Side-chain replacements in a nanobody against a DinB-like protein

The target is a DinB-like domain-containing protein from Staphylococcaceae.

Target sequence: MIREQFQASYNLLKKHIKDIDEEKATLQPAIANNNIKWQLGHLILLNDFLVFETINGQKVLEQSAAKYFLWGTSPINFDGNEPSFDELKVLLNEQLDRIFNSLEKQLEKDRNEPIVLKDVDIVMNNFNESIHFAIIHTNRHFGQIVLLKSMISELD

Starting nanobody, numbered sequentially along the chain: QVQLVESGGGMVQPGGSLRLSCAASGFTFSDALMHWVRRAPGKGPEWVSTIFDYFRVIYYADSVKGRFTISRDNAKNTLYLQMNSLKPEDTALYYCAKTDVTFDLDGNAPTYWGQGTQVTVSS

Modelled complex:
């Protein structure tokens, strides 16, 4: 079931971002703390970490992308060297393929370091736990992207 | 209550070095995403460096990469910034800052700030 959940989530993401260009992706509504470009980069970065942790070669983003997309960052950190929105769309597709190629093996592995989310009383010691959490986190940010998209369409 | 107290600023000649410290209290230090942020005269804030142990993240602004080193001592609840090869353009008020990693407020978590320590690089 986890494979079908990733497929559905990524299909919905792709559908909603397909026609969003760089200009619209970087618009930040006054009430929002970020934009669609940040949301997509953040989602991709975290899924690299939740599914692969530190295994280079499987991740679609370099560790240095954390300065743009990690928790606690925002579009104010963008300096023109971050991936473009079109690049992020391509990486989203590539990431899904890499997740599917590794999923069964990853689900049986322990993480080198646990992820602790104290605000929801979650400790994830293995990739089974963090990969299932990735579905929740992906859909959290999908919902934020849809709302931001509605907000920026009213700016026209 | 969250407290962040910076120290180690001062005046230094170009090419010199300084080490900034930030004493932290009121939260579990090892859980926090910690930053150095600077504000130069007449400019907005610039995120200089960030460190977060869980994700093995260390990043630097391009303007300081290779010259500055962020580190933390979790036993002493202290964040450090080693600044080498200082330039006049590094003159700024340097802030220690933290952001919590939370699922509830992901994308909206507040940033907590220290008072800042002044670094002045001039001949």
């Amino acid at each position: 079931m986890i494979r079908e959940q990733f497929q559905a989530s990524y299909n919905l993401l792709k559908k909603h971002i397909k026609d969003i260009d760089e200009e619209k992706a970087t618009l930040q509504p006054a009430i929002a703390n970020n934009n669609i470009k940040w949301q997509l980069g953040h989602l991709i970065l975290l899924n690299d970490f939740l599914v692969f942790e530190t295994i280079n070669g499987q991740k679609v983003l370099e560790q240095s992308a954390a300065k743009y997309f990690l928790w606690g960052t925002s579009p104010i950190n963008f300096d023109g060297n971050e991936p473009s929105f079109d690049e992020l769309k391509v990486l989203l597709n590539e990431q899904l393929d890499r997740i599917f190629n590794s999923l069964e093996k990853q689900l049986e592995k322990d993480r080198n370091e646990p992820i602790v989310l104290k605000d929801v009383d979650i400790v994830m010691n293995n990739f089974n736990e963090s990969i299932h959490f990735a579905i929740i986190h992906t859909n959290r940010h999908f919902g934020q992207i849809v709302l931001l998209k509605s907000m920026i369409s009213e700016l026209d | 209550q969250v407290q962040l107290v910076e120290s180690g600023g001062g005046m230094v000649q170009p090419g010199g070095s300084l080490r900034l410290s930030c004493a932290a209290s009121g939260f579990t230090f090892s859980d926090a995403l910690m930053h150095w942020v600077r504000r130069a005269p007449g400019k907005g804030p610039e995120w200089v460096s960030t460190i977060f142990d869980y994700f093995r993240v260390i990043y630097y602004a391009d303007s300081v990469k290779g010259r500055f080193t962020i580190s933390r001592d979790n036993a002493k609840n202290t964040l450090y910034l080693q600044m080498n090869s200082l330039k006049p353009e590094d003159t700024a008020l340097y802030y220690c800052a933290k952001t919590d990693v939370t699922f509830d407020l992901d994308g909206n978590a507040p940033t907590y700030w220290g008072q800042g320590t002044q670094v002045t690089v001039s001949s």

All structures and outcomes here are computed, not measured, with each effect resting on how a prediction rates the interface.

The first round changes the binder's Asp31 to Glu and Tyr59 to Gln. Asp31, in CDR1, forms a salt bridge with target Lys118, and Tyr59, in CDR2, lies against target Lys67. Predicted binding is reduced, and the start remains the working design. The variant cannot be placed on the target with confidence, so its contacts offer no explanation.

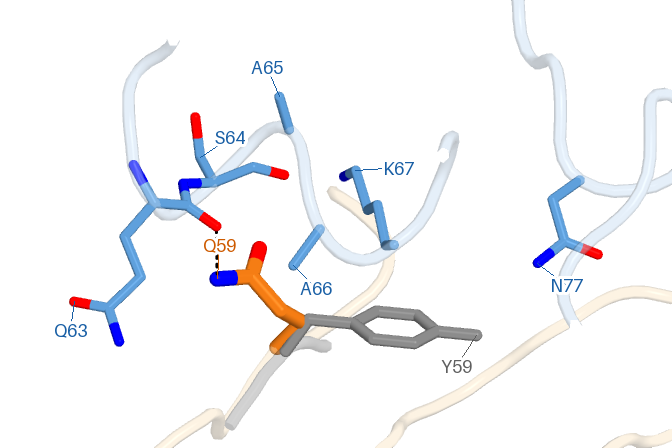
Tyr59 to Gln near target Gln63, Ala66 and Lys67, with the old side chain gray, the new one orange and the target's residues blue. These views use one predicted model apiece and draw its polar contacts as dashes; the text follows the consensus of the predictions, so the two can differ.

Next come Tyr54 to Gln in CDR2 and Leu105 to Thr in CDR3. The tyrosine grazes target Phe49, Glu113, Pro114 and Val116, and the leucine grazes target Arg140. The result is a predicted gain, and both replacements enter the working design. Gln54 lightly meets the target stretch from Glu113 to Val116, Thr105 stays at the edge of Arg140, and binder Phe55 adds a contact with target Ile115. A slimmer residue at 54 may let CDR2 settle closer, though neither replacement is tested alone.

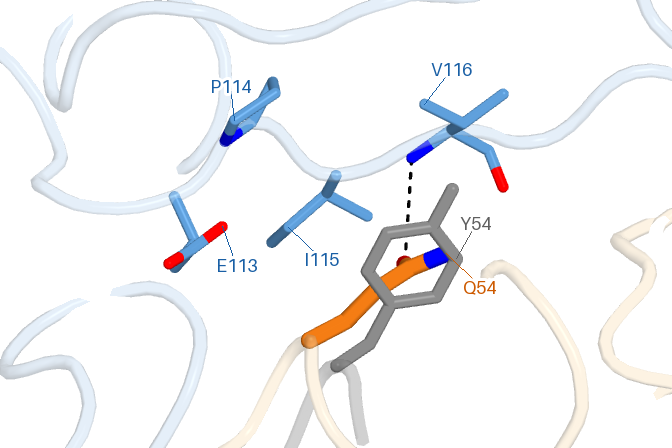
Tyr54 to Gln beside target Glu113, Pro114, Ile115 and Val116.

In CDR3, Thr99 to Ser is paired with Asn108 to His. Thr99 rests on target Gly72, while Asn108 lies against target Asn33 and hydrogen-bonds to it. A predicted loss follows, and the pair is dropped. Both new residues keep only faint contact with those partners, so either loosening could be responsible.

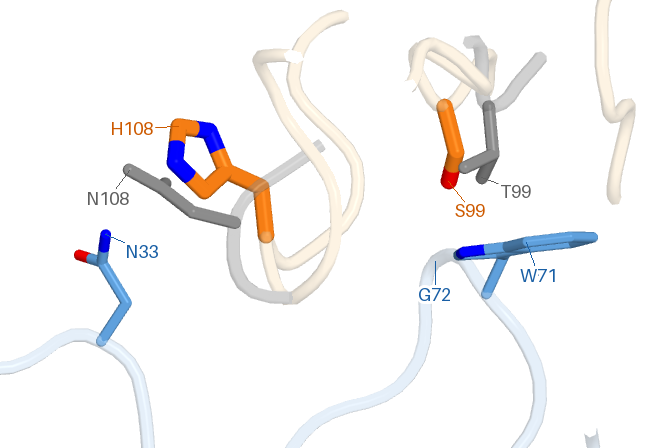
Asn108 to His and Thr99 to Ser, with target Asn33, Trp71 and Gly72.

The following round makes Arg56 to Gly in CDR2 and Phe103 to Ala in CDR3. Arg56 contacts target Thr54 and has a backbone hydrogen bond with target Gln63. Phe103 sits among target Val120, Phe133, Ile136 and Arg140, with backbone hydrogen bonds to Asp119 and Arg140. Predicted binding is essentially unchanged, and the working design stands. Gly56 keeps the backbone bond, but Ala103 holds no stable contact. The contacts do not explain why so well-surrounded a ring can go at no apparent cost.

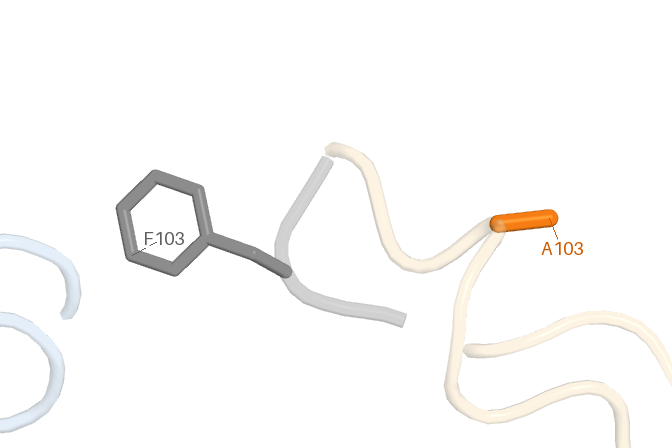
Phe103 to Ala, with the old binder overlaid on the new pose and no target residue near enough to draw.

Arg56 to Phe then comes with Thr99 to Ile, altering the residue that meets target Thr54 and Gln63 and the one that meets target Gly72. Predicted binding is reduced, and neither is kept. Ile99 reaches target Trp71 as well as Gly72, but Phe56 only brushes target Glu113. The binder shifts, and its Phe55 parts from target Leu46 and Ile115, which may outweigh the added contact.

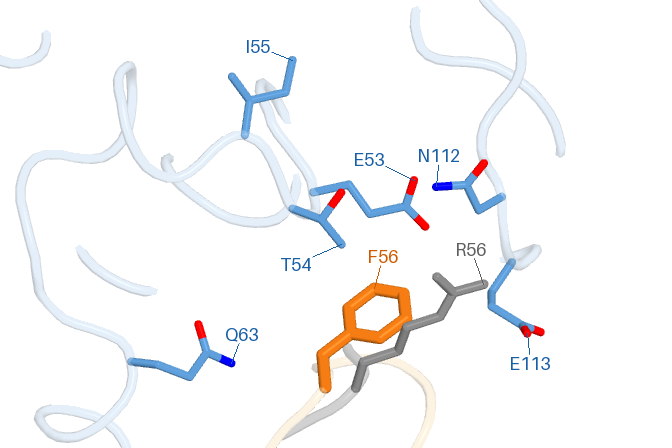
Arg56 to Phe, with target Glu53, Thr54, Gln63 and Glu113.

Thr102 to Lys and Phe103 to Lys change adjacent CDR3 residues, the first resting on target Asp119 and the second on the patch around target Phe133. This brings a predicted loss, and the pair is set aside. Lys102 hardly engages Asp119, while Lys103 lies against target Trp71 and Leu117. Binder Leu33 loses target Leu70 and Trp71. Since the Ala103 variant is tolerated, the long, charged side chains are a likelier cause than the missing ring.

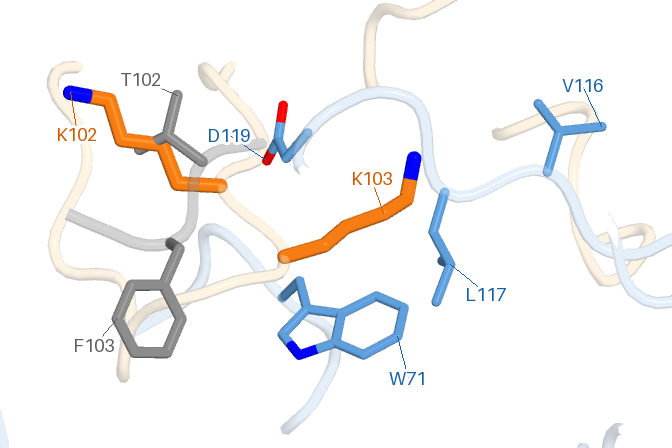
Thr102 to Lys and Phe103 to Lys near target Trp71, Leu117 and Asp119, with the old binder overlaid on the new pose.

Val57 to Leu lengthens a CDR2 side chain that lies against target Ala66. Predicted binding is improved, and Leu57 joins the working design. The leucine itself only skims target Phe49 and Leu70, but binder Gln54 now fits against target Ile115 and Val116, and binder Asp31 against Val116. The benefit therefore seems indirect, perhaps a better seating of CDR1 and CDR2 along this target strand.

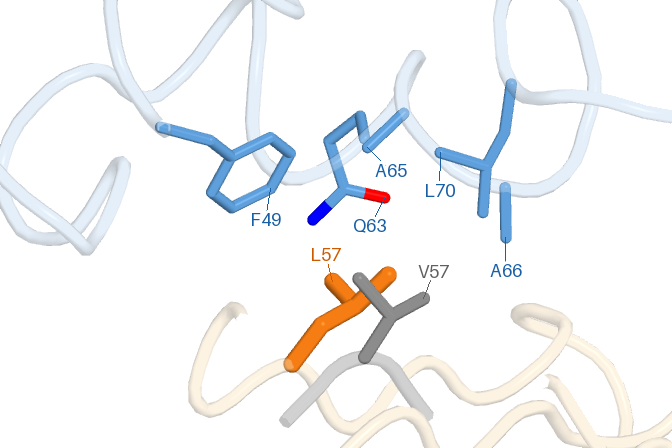
Val57 to Leu among target Phe49, Gln63, Ala66 and Leu70.

The next pair is Gln54 to Arg and Gly107 to Leu. Besides its strand contacts, Gln54 hydrogen-bonds to the backbone of target Val116, while Gly107, in CDR3, lightly meets target Asn34, Trp38 and Thr73. The predicted loss is large, and both are discarded. Arg54 keeps the hydrogen bond without the close fit, Leu107 presses on target His141 and Gln144, and binder Asp31 and Arg56 lose contacts. Extra bulk at either site could be unsettling the loops.

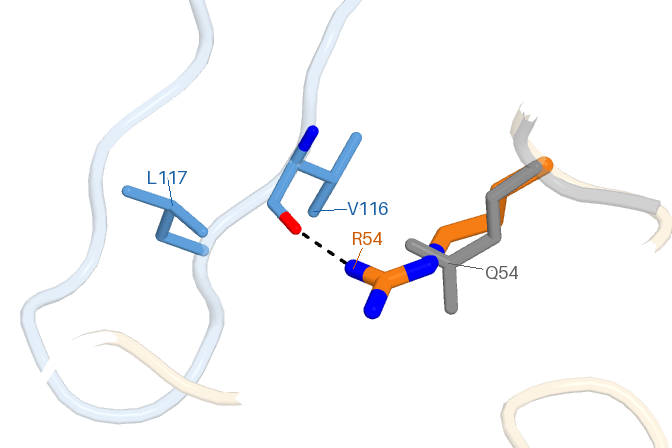
Gln54 to Arg beside target Val116 and Leu117, with the old binder overlaid on the new pose.

Asp31 to Gly removes the binder side chain that touches target Val116 and pairs with target Lys118. There is no appreciable predicted change, and Asp31 stays. Glycine makes no lasting contact, suggesting that the salt bridge adds little, as is common where water competes for the charges.

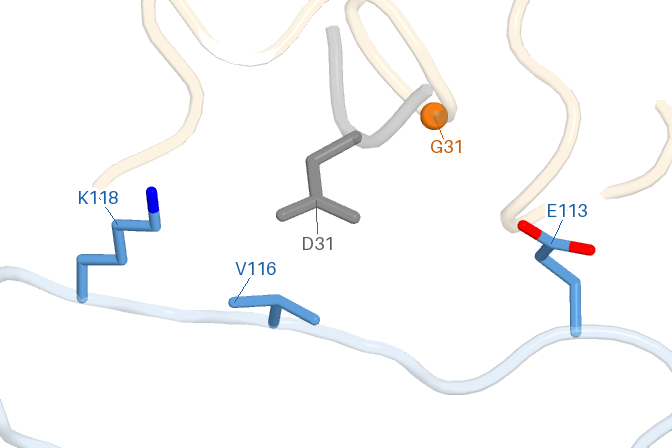
Asp31 to Gly, with target Glu113, Val116 and Lys118.

Asp100 to Val alters a CDR3 residue in glancing contact with target Trp71. Predicted binding stays about level, and the aspartate is retained. Valine engages Trp71 no more closely, so a nonpolar side chain probably finds little to bury here.

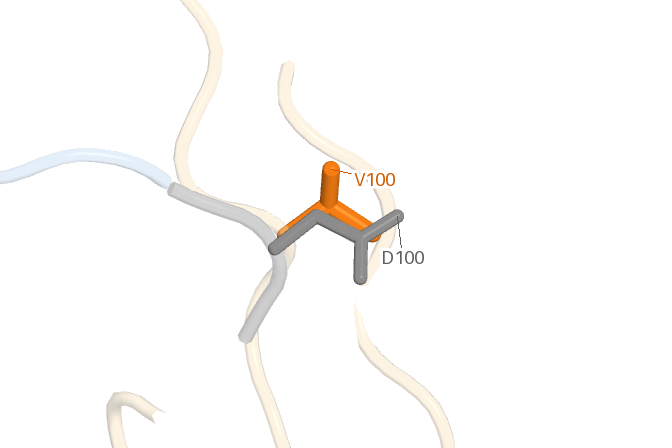
Asp100 to Val, with no target residue near enough to draw.

Another round combines Arg56 to Tyr with Asn108 to Asp. In the working design, Arg56 lies along target Glu53 and Thr54, and Asn108 against target Asn33. The outcome is a predicted loss, so neither is adopted. Tyr56 keeps those partners and adds target Asn112, Glu113 and Gln63, while Asp108 gains a hydrogen bond to Asn33. The cost may lie in binder Gln54 loosening from target Val116, or in removing positive charge near acidic target residues, although the tolerated Gly56 variant argues against the latter.

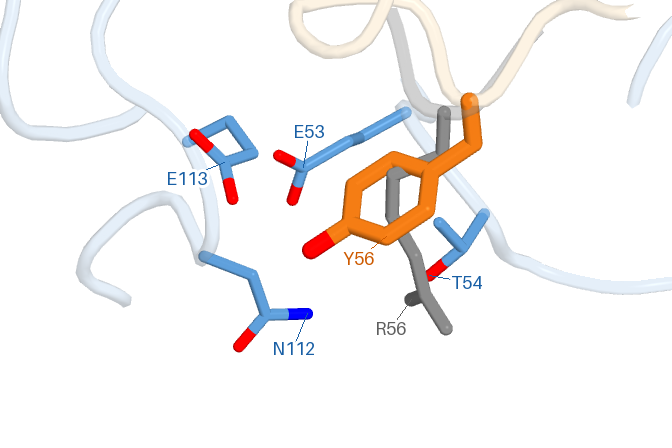
Arg56 to Tyr among target Glu53, Thr54, Asn112 and Glu113.

Thr102 to Asp changes a residue that contacts target Asp119 and shares a backbone hydrogen bond with target Trp71. Predicted binding is about the same, and Thr102 remains. The new carboxylate sits near the like charge of Asp119, while binder Arg56 regains its backbone bond to target Gln63. The two effects may offset each other, or both may be small.

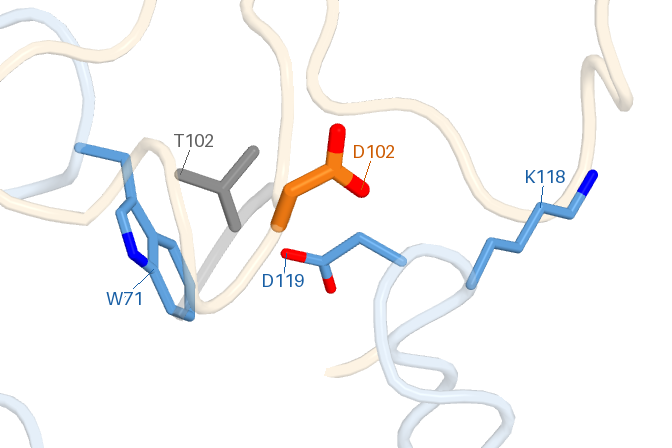
Thr102 to Asp near target Trp71, Lys118 and Asp119.

Leu57 to Ala and Asn108 to Ser shorten two binder side chains, one skimming target Phe49 and Leu70, the other resting on target Asn33. Predicted binding is sharply reduced, and the pair is rejected. Ala57 has no persistent partner, and Ser108 scarcely reaches Asn33. The binder moves, loosening its Asp31 and Gln54 from the target strand and bringing framework Asp62 near target Asp79. This fits a seating role for Leu57, though Ser108 may share the blame.

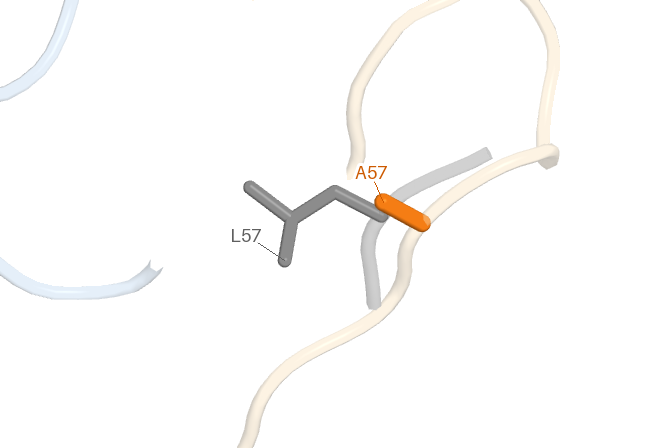
Leu57 to Ala, with the old binder overlaid on the new pose and no target residue within drawing range.

In CDR2, Asp53 to Ser accompanies Phe55 to Tyr. Asp53 grazes target Glu113, whereas Phe55 nestles among target Leu46, Phe49, Leu70, Trp71 and Ile115. A large predicted loss results, leaving the working design as it is. Both new residues merely brush Glu113, so the ring has left its hydrophobic pocket. A likely reason is the cost of burying a hydroxyl without a hydrogen-bond partner.

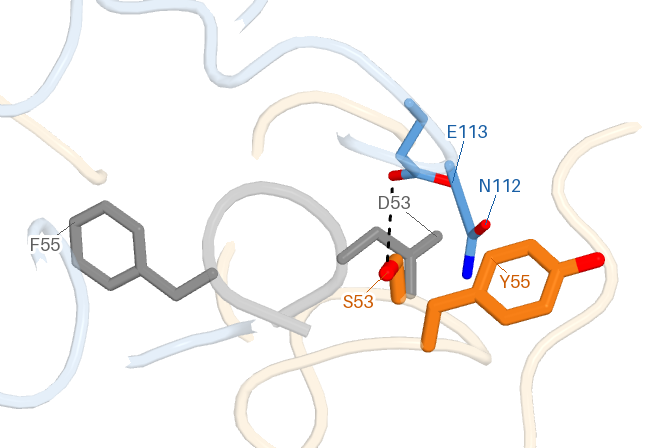
Phe55 to Tyr and Asp53 to Ser near target Asn112 and Glu113, with the old binder overlaid on the new pose.

Phe55 to Tyr is also paired with Asp31 to Glu, changing the pocket residue and the binder's partner for target Val116 and Lys118. Predicted binding is again greatly reduced, and neither is carried forward. Glu31 preserves the salt bridge, but the pose changes and Tyr55 retains only slight contact with target Trp71. Two large losses sharing Tyr55 point to the hydroxyl, although neither isolates it.

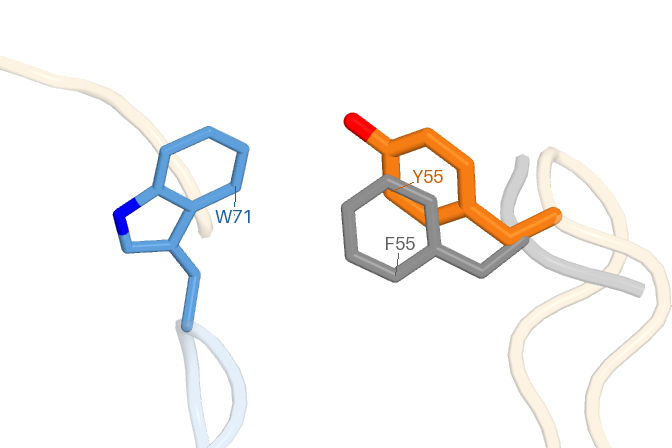
Phe55 to Tyr beside target Trp71, with the old binder overlaid on the new pose.

Arg56 to Thr and Thr99 to Glu replace the binder residues resting on target Glu53 and Thr54 and on target Trp71, respectively. The variant shows a large predicted loss and is not kept. Thr56 finds no stable partner, Glu99 lies against target Gly72, and the displaced binder loses contacts with target Ile115 and Val116. A long, charged residue may fit poorly at 99, but the two effects cannot be separated.

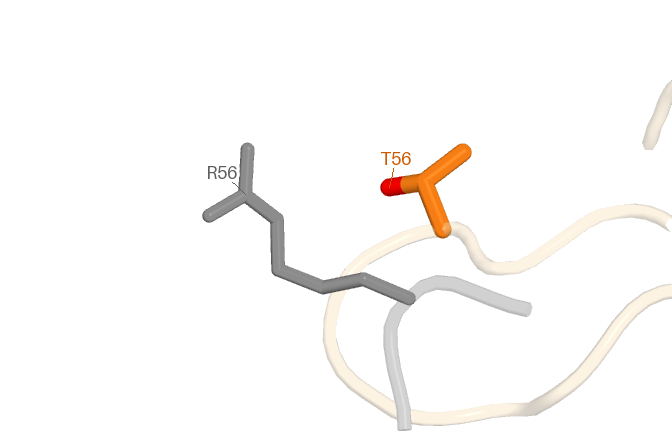
Arg56 to Thr, with the old binder overlaid on the new pose and no target residue close enough to show.

The best design of the series carries Tyr54 to Gln, Val57 to Leu and Leu105 to Thr. Its predicted binding is greatly improved over the start, and its interface is modelled with moderate confidence.

Final sequence: QVQLVESGGGMVQPGGSLRLSCAASGFTFSDALMHWVRRAPGKGPEWVSTIFDQFRLIYYADSVKGRFTISRDNAKNTLYLQMNSLKPEDTALYYCAKTDVTFDTDGNAPTYWGQGTQVTVSS

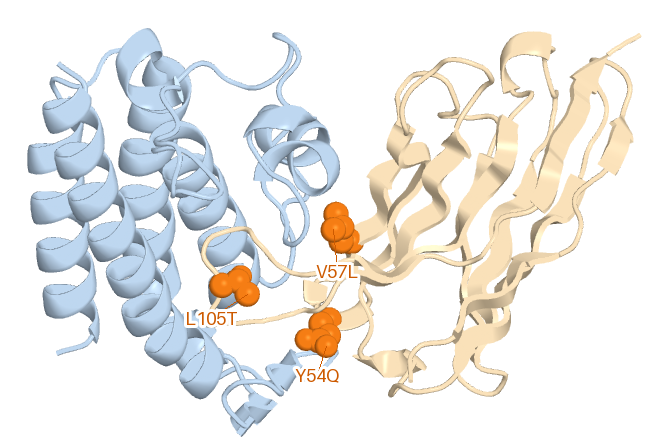
The whole final complex, with the target pale blue, the binder pale orange and side chains that differ from the start as orange spheres.

Against this target, the predictions favor phenylalanine at binder position 55, in the pocket of target Leu46, Phe49, Leu70, Trp71 and Ile115. They favor leucine at 57, the only gain traced to a single replacement, and glutamine at 54, tested together with Thr105, along target Ile115 and Val116. In CDR3 they favor keeping Thr99 by target Trp71, a small Gly107, and Asn108 against target Asn33, though that evidence comes from paired replacements. Binder Phe103 covers the patch around target Phe133 yet appears dispensable in one pairing, and positions 31, 100 and 102 each tolerate a replacement.

The predictions disfavor variants with a hydroxyl on the ring at 55, lysines at both 102 and 103, shortened side chains at 57 and 108, added bulk at 54 and 107, or Thr56 with Glu99. Every large predicted loss gives up some contact with target Val116, so keeping the binder seated along that strand appears to matter more than adding contacts elsewhere.